# Designing a nanobody against a Synechococcales nucleotidyltransferase domain protein

The target was a polymerase beta nucleotidyltransferase domain-containing protein from Synechococcales.

Target sequence: MTASTEPIKTGIPGLPAEVTTQVLERIRRDPEVLRVTLYGSRALGRYRSGSDIDLCLEAPALDLGEVLLLGAELDDLLLPWRIDLQLQHLIDHPTLLKHIARAGVVLWEQPGAS

The starting binder was a nanobody (VHH) of 122 residues: QVQLQESGGGLVQAGGSLRLSCAASGSTDNIHKMGWYRQAPGKEREFVATITSDGTPYYADSVKGRFTISRDNAKNTVYLQMNSLKPEDTAVYYCAVKKLSEENPYRYEFYWGQGTQVTVSS

Structure prediction before any mutation:
């Protein structure tokens, strides 16, 4: 079985296109990740050049330890931006959930992930 | 290195049942999860079910209530009981193992079986 061939839906605002590709290719190697949504300042268009990359994962089978290790794998890309990963099913902040729902930008999703 | 051997696939009528098995051998220390994925012709791979070493299962919505995943930790074997089968369940079913790398304990690795065909006739 090979990795998903679904195309990346859109790039991360303010970053070179290859950075979007590097980040998402690493994340989607985990078949338990169903959807990657950008949130925060970059999704709102209120970012600076050094702003974090804030990502929300729809991955109901992942636990916190697994997402922390995925974050460490992303840190090994040695990019100049901090990448913050959240698991959608572990978010208990209503304001954050509303922000992701209203302003989140889906970067990639598995086929049939609806 | 982990080797996976699947069995239990076949042809069955709609409404019928099948039980898949997958035994892991080789470097089986630190297996975190075992699971099942499927791929129908012309489609991308699809998650079916996974079970952690502590026995906690997760299911895709399309199979909830019809499929049951279980494991035998002593044998490093995962099972998928498939009931109320539909023609839409027709696919090659792949066993998968998620474990920490022995060379890099900060990275999960996935190991895949060769797959077993399940065909559900109407």
């Amino acid at each position: 079985m090979t990795a998903s061939t679904e195309p990346i839906k859109t790039g991360i605002p303010g970053l070179p296109a290859e950075v979007t590709t590097q980040v998402l290719e690493r994340i989607r190697r985990d078949p338990e990740v169903l959807r990657v949504t950008l949130y925060g300042s970059r999704a709102l268009g209120r970012y600076r050049s050094g702003s974090d990359i804030d990502l929300c994962l729809e991955a109901p089978a992942l636990d916190l330890g697994e997402v922390l290790l995925l974050g460490a794998e992303l840190d090994d890309l040695l990019l100049p931006w901090r990448i913050d990963l959240q698991l959608q099913h572990l978010i208990d902040h209503p304001t954050l959930l509303k922000h992701i729902a209203r302003a989140g930008v889906v970067l990639w999703e598995q086929p049939g992930a609806s | 290195q982990v080797q996976l051997q699947e069995s239990g696939g076949g042809l069955v009528q709609a409404g019928g049942s099948l039980r898949l098995s997958c035994a892991a051998s080789g470097s089986t220390d630190n297996i975190h999860k075992m699971g099942w994925y499927r791929q129908a012709p012309g489609k991308e791979r699809e998650f079916v079910a996974t079970i952690t070493s502590d026995g906690t299962p997760y299911y895709a919505d399309s199979v909830k209530g019809r499929f049951t995943i279980s494991r035998d930790n002593a044998k490093n074997t995962v099972y998928l009981q498939m009931n109320s089968l539909k023609p839409e369940d027709t696919a090659v079913y792949y066993c998968a193992v998620k474990k920490l790398s022995e060379e890099n304990p900060y990275r999960y690795e996935f190991y895949w079986g060769q797959g077993t065909q399940v065909t559900v006739s109407s």

The site on the target included loop residues D30 to E32 and P60 to D63, and helix residues E66, L69 and E73. All structures and outcomes here were computed, and none was measured. Numbering is sequential along each chain and follows no antibody scheme; CDR1, CDR2 and CDR3 are the nanobody's variable loops.

1. With Y106->G in place, the binder was predicted to roughly match the running best, at this point the starting design. In CDR3, Y106 had rested against target L69, whereas glycine only grazed L69 and E73. Binder K33 also lost its packing against target E32. Since a whole ring could go at no clear cost, it probably contributed little.

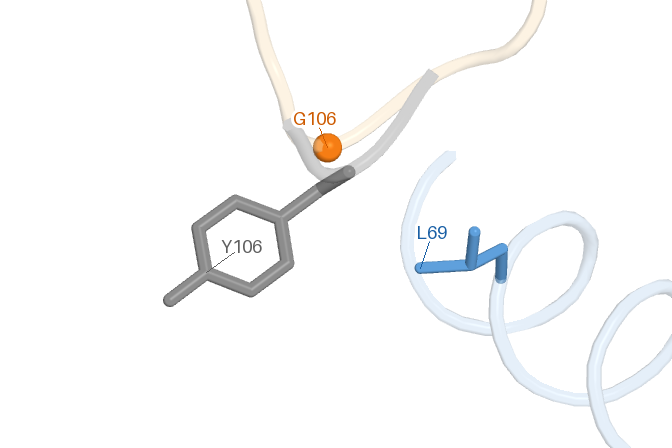
Y106->G beside target L69, with the old side chain in gray, the new residue in orange and the target in blue. Each close-up shows one of several predicted models, with close polar atoms joined by dashes; a bond that most other predictions lack is treated as absent in the text.

2. When H32->K was modeled, the complex was stabilized, and this design became the running best. The CDR1 histidine had hydrogen-bonded to target D63 and E66. Lysine replaced those bonds with a salt bridge to D63 and kept the packing against E66. Histidine is mostly uncharged at neutral pH, so a full positive charge likely suited these acidic neighbors better.

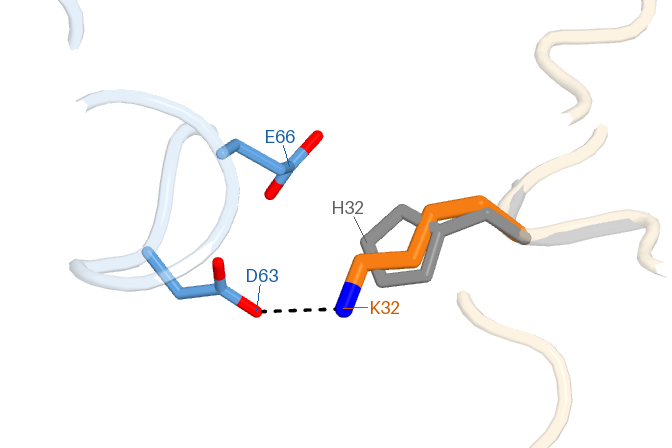
H32->K beside target D63 and E66.

3. The predicted effect of E103->Y, N104->D and F110->Y on binding was about neutral, and these CDR3 mutations were not kept. Positions 103 and 104 made no lasting target contact before or after. Y110 retained phenylalanine's packing on target D30, P31 and E32 and added hydrogen bonds to D30 and E32, while binder E44 and R45 gained contacts with target S4 and T2, respectively. New hydrogen bonds may bring little when they merely replace bonds to water.

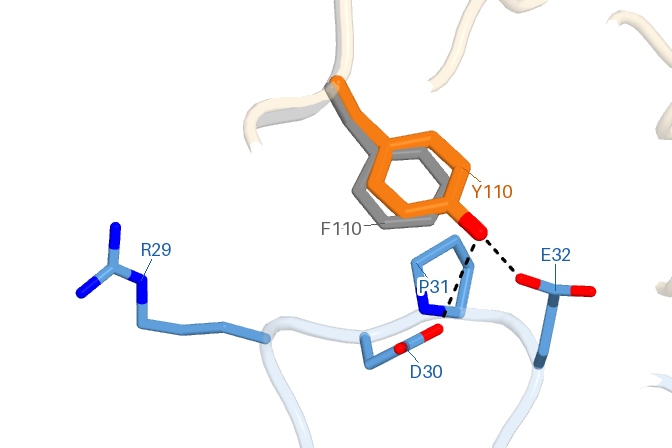
F110->Y beside target R29, D30, P31 and E32.

4. Had K32->N been adopted, the target was expected to be held far more weakly. Lysine had paired with target D63 and leaned on E66, but with asparagine the binder could not be placed reliably. Asparagine is shorter and neutral, which suggested that polarity alone was not enough here.

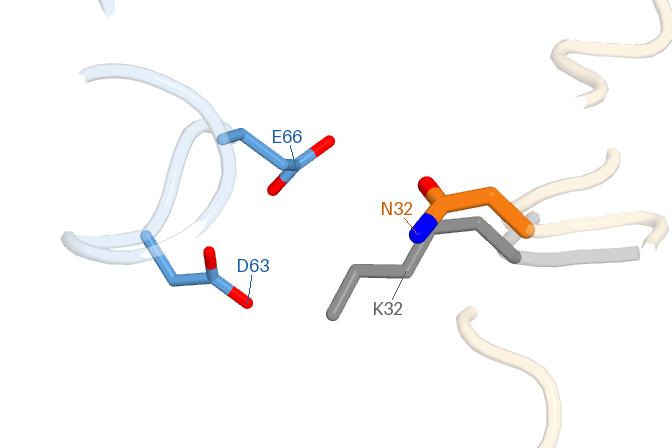
K32->N beside target D63 and E66.

5. The binder with Y108->S was predicted to bind far less avidly than the running best. In CDR3, Y108 had lain against E66 and L69 on the target's helix, and the serine design found no convincing binding arrangement. Serine keeps a hydroxyl but lacks the ring, so bulk and reach probably mattered here much more than at binder position 106.

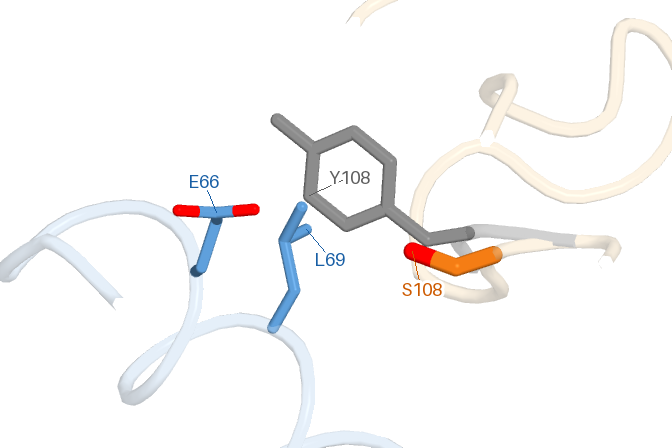
Y108->S beside target E66 and L69.

6. Following Y58->A, L100->F and Y108->F, computed binding was worse than for the running best. In CDR2, Y58 had covered target P60 and A61, while alanine reached only A61. Position 100 still just brushed target L69, and F108 kept the packing on E66 and L69, but binder R107 lost contact with target E73. Either the smaller side chain at 58 or the missing hydroxyl at 108 could have contributed; the design did not separate its mutations.

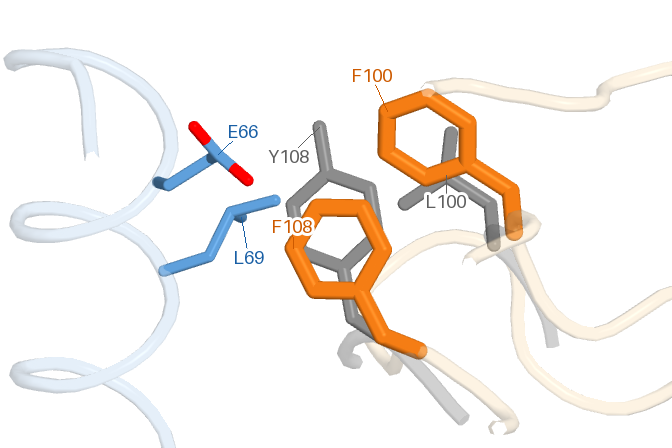
Y108->F and L100->F beside target E66 and L69.

7. With K98->N in place, the binder was predicted to underperform the running best by a wide margin. K98 of CDR3 had formed salt bridges with target D30, E32 and E66, linking the binder to both a loop and the helix. With asparagine, no dependable complex emerged. The acidic cluster had probably lost an important balancing charge.

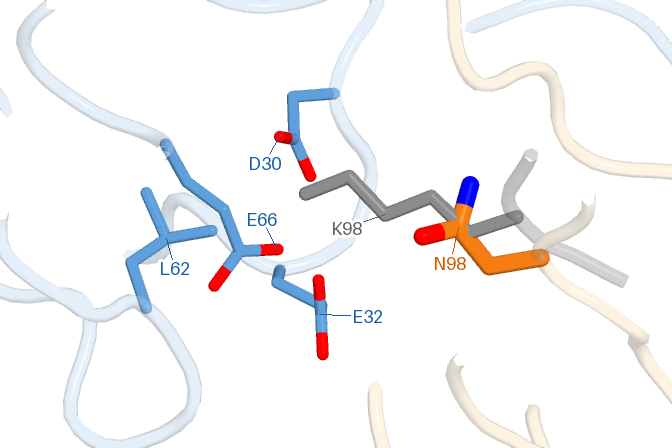
K98->N beside target D30, E32, L62 and E66.

8. When M34->T and F110->Y were modeled, the stability of the complex was essentially unaffected, and the running best stood. Neither residue at CDR1 position 34 touched the target consistently. Y110 again hydrogen-bonded to target D30 and E32, this time packing only on D30 and P31. As in design 3, tyrosine seemed tolerated without clear benefit.

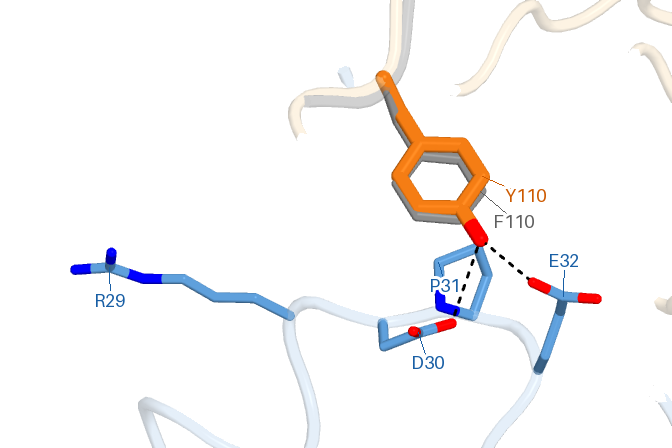
F110->Y beside target R29, D30, P31 and E32.

9. The effect of Y58->W and Y108->F on predicted binding was a reduction. Both new rings kept the old partners, target P60 and A61 for W58, and E66 and L69 for F108. Elsewhere, binder Y106 shifted from target L69 to A72, binder N104 gained a hydrogen bond to target D76, and binder F110 reached target R29. These contacts did not explain the loss. Y108->F was shared with design 6, making it a suspect, though an unproven one.

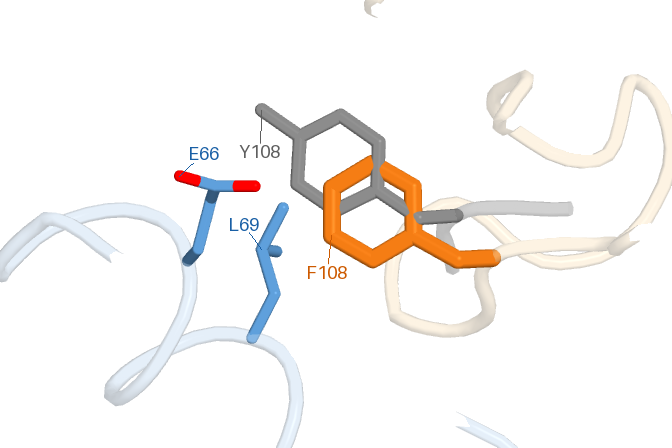
Y108->F beside target E66 and L69.

10. Had D54->Y and T56->I been adopted, the predicted hold on the target would have been far weaker. Neither original CDR2 residue had been in steady contact with the target, yet the mutant could not be positioned with confidence, so contacts offered no explanation. Larger, more hydrophobic side chains may have disturbed the loop's shape.

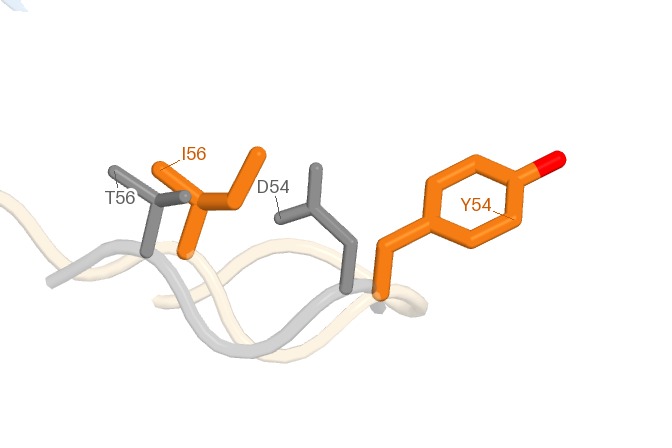
D54->Y and T56->I, with no target residue near enough to draw.

11. The binder with K98->Y and R107->W was expected to bind far less avidly than the running best. K98 had paired with target D30, E32 and E66, and R107 had rested on E73. No trustworthy arrangement was found for their aromatic replacements. Removing positive charge opposite an acidic surface was the likely problem, in line with design 7, although each mutation's share remained unknown.

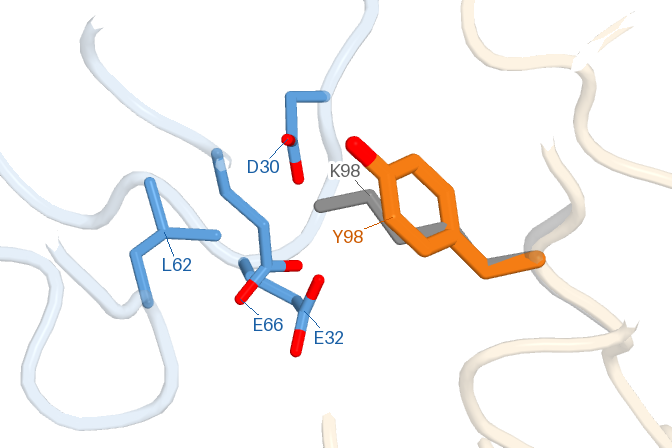
K98->Y, overlaid on the earlier design's pose, beside target D30, E32, L62 and E66.

12. Following Y106->V, R107->I and Y108->W, the target was predicted to be bound less well than by the running best. V106 still met target L69, I107 met E73, and W108 met E66 and L69. W108 even added a backbone hydrogen bond with E73, and binder F110 picked up target R29. The loss of arginine's charge or a poorer fit of tryptophan might have outweighed these additions, but the contacts gave no clear cause.

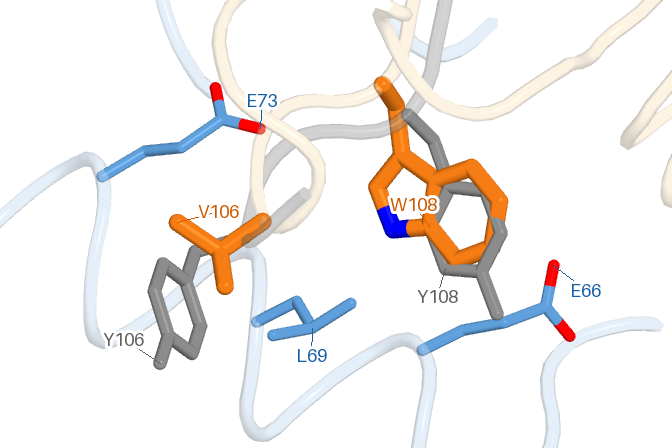
Y108->W and Y106->V beside target E66, L69 and E73.

13. With Y58->T, Y106->P and F110->I in place, the modeled binder fell far short of the running best. The old rings had covered target P60 and A61, L69, and D30 to E32, respectively, and without them no well-defined complex was obtained. Lost aromatic packing, or proline's restriction of the CDR3 backbone, could have been responsible.

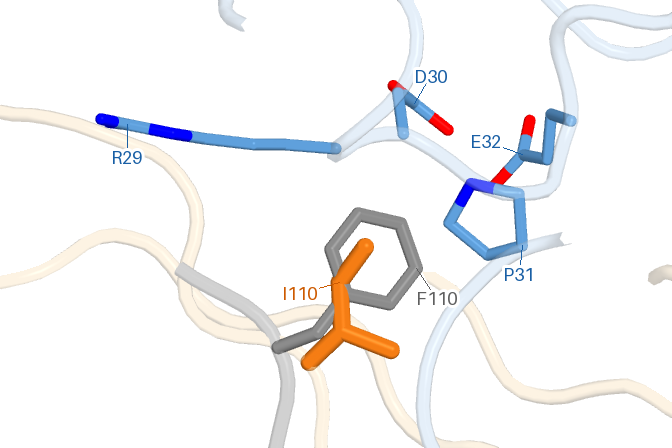
F110->I beside target R29, D30, P31 and E32.

14. When K33->R and F110->Y were modeled, the complex was stabilized, and both joined K32 in the new running best. In CDR1, R33 kept lysine's salt bridges to target E32 and E66 and its hydrogen bond to the A61 backbone, while its packing moved from E32 to A61. Y110 added hydrogen bonds to target D30 and E32. Since designs 3 and 8 had carried Y110 without benefit, arginine's broad, flat charged group was a plausible source of the gain, alone or together with tyrosine.

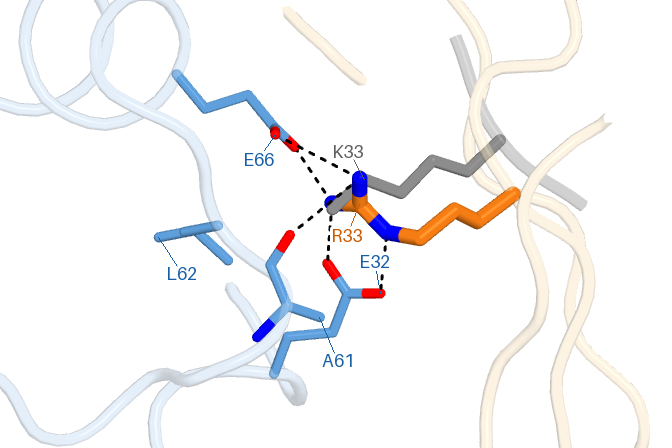
K33->R beside target E32, A61, L62 and E66.

15. The computed effect of D29->F, E102->D and Y106->E on binding was an improvement, and all three were carried into the running best. Binder positions 29 in CDR1 and 102 in CDR3 had no persistent target contact before or after, and E106 only skimmed target L69, where tyrosine had packed. Binder R33 gained packing on target E32, while binder E44 lost its packing on target T5. These small shifts did not explain the gain, and no single mutation could be credited.

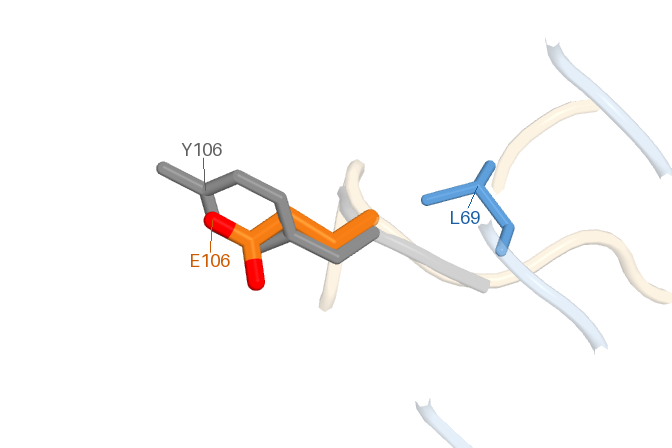
Y106->E beside target L69.

16. Had K98->R and E106->M been adopted, the target was predicted to be held much more weakly. K98 had bridged target D30, E32 and E66, whereas E106 had hardly reached L69; the mutant gave no reliable structure of the complex. Position 106 had already accepted glycine and glutamate, so suspicion fell on R98. Arginine keeps the charge, but its larger end group may not have fitted among the acids.

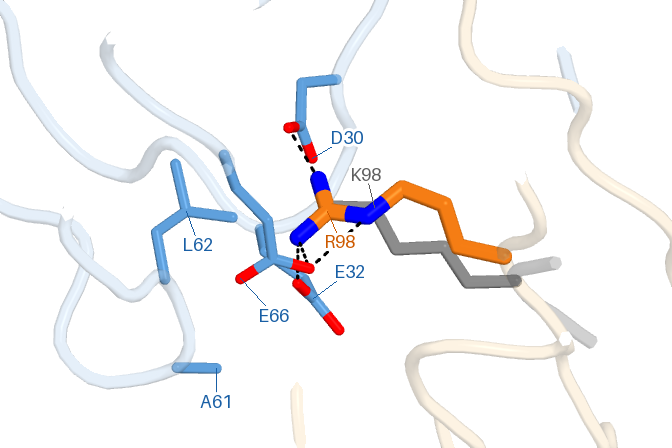
K98->R beside target D30, E32, A61, L62 and E66.

17. The binder with K32->P was predicted to bind much less avidly than the running best. Its placement on the target was uncertain. Proline cannot reproduce lysine's salt bridge to target D63 and may also have distorted CDR1. As with asparagine, the result pointed to the value of a long, positive side chain here.

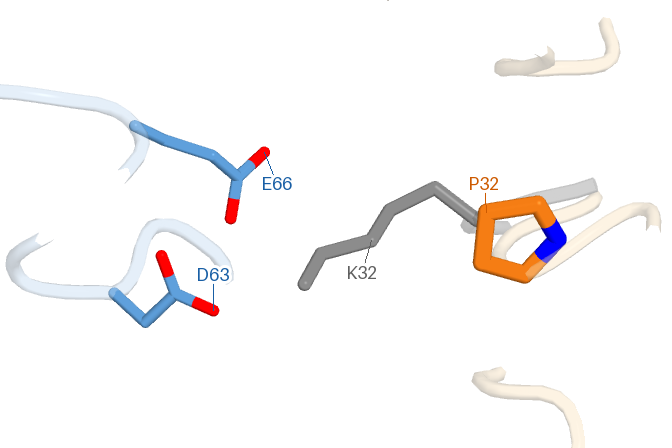
K32->P, overlaid on the earlier design's pose, beside target D63 and E66.

18. Following K32->H, R33->K and Y110->F, which restored the starting residues at those positions, predicted binding was far worse than for the running best. H32 offered target D63 a hydrogen bond in place of a salt bridge, K33 no longer packed on target A61, and F110 lacked the hydrogen bonds to target D30 and E32. In the framework, E44 lost its salt bridge to target R28 and F47 lost target L34 and Q110, although E44 and W112 gained contacts with target T5 and M1, respectively. The reversal supported the joint value of K32, R33 and Y110.

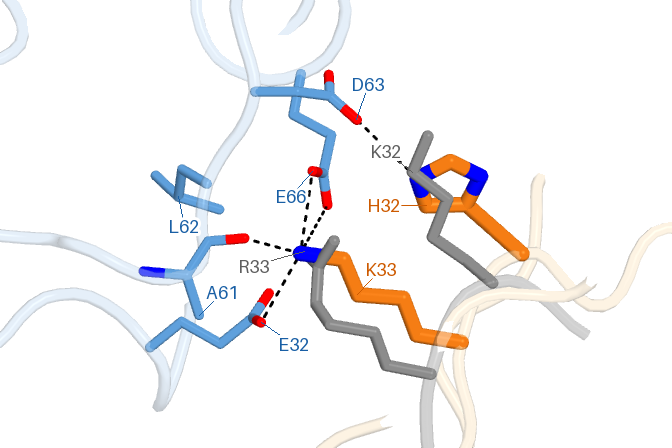
R33->K and K32->H beside target E32, A61, L62, D63 and E66.

The best design overall was design 15, which carried D29->F, H32->K, K33->R, E102->D, Y106->E and F110->Y. It was predicted to bind far better than the starting nanobody, with moderate confidence in the modeled interface.

Final sequence: QVQLQESGGGLVQAGGSLRLSCAASGSTFNIKRMGWYRQAPGKEREFVATITSDGTPYYADSVKGRFTISRDNAKNTVYLQMNSLKPEDTAVYYCAVKKLSDENPERYEYYWGQGTQVTVSS

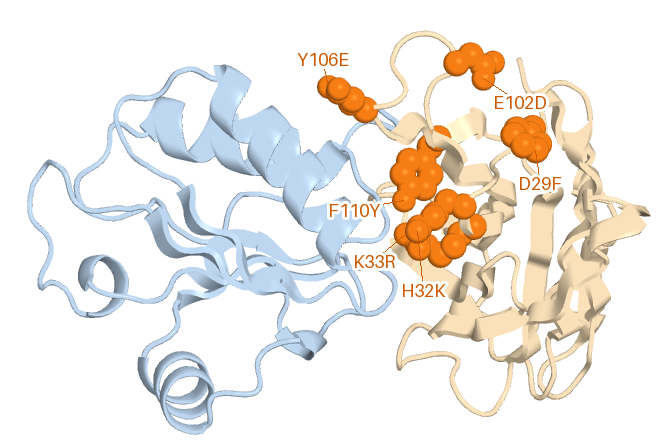
The final complex, with the target in pale blue, the binder in pale orange and the side chains that differ from the start as orange spheres.

For this target, the predictions favored a binder that met the acidic patch of D30, E32, D63 and E66 with well-placed positive charges. On the binder, that meant lysine at 32 for target D63, arginine at 33 for E32, E66 and the A61 backbone, and lysine at 98 for D30, E32 and E66.

Around those charges, they favored tyrosines: Y58 against target P60 and A61, Y108 against E66 and L69, and Y110 against D30 to E32, where phenylalanine had served comparably alongside binder K33. The framework completed the final interface, including Y37 and W112 on target P31, E44 paired with target R28, and F47 on target L34, though none of these was mutated. Binder position 106 needed no ring.

The predictions argued against neutral residues at binder position 32, a small side chain at 108, and replacing K98, perhaps even with arginine. On the less direct evidence of combined mutations, they also discouraged exchanging Y58 or Y108 for other aromatics, removing the rings at 58 and 110, putting proline at 106, and placing bulky hydrophobic residues at 54, 56 and 107.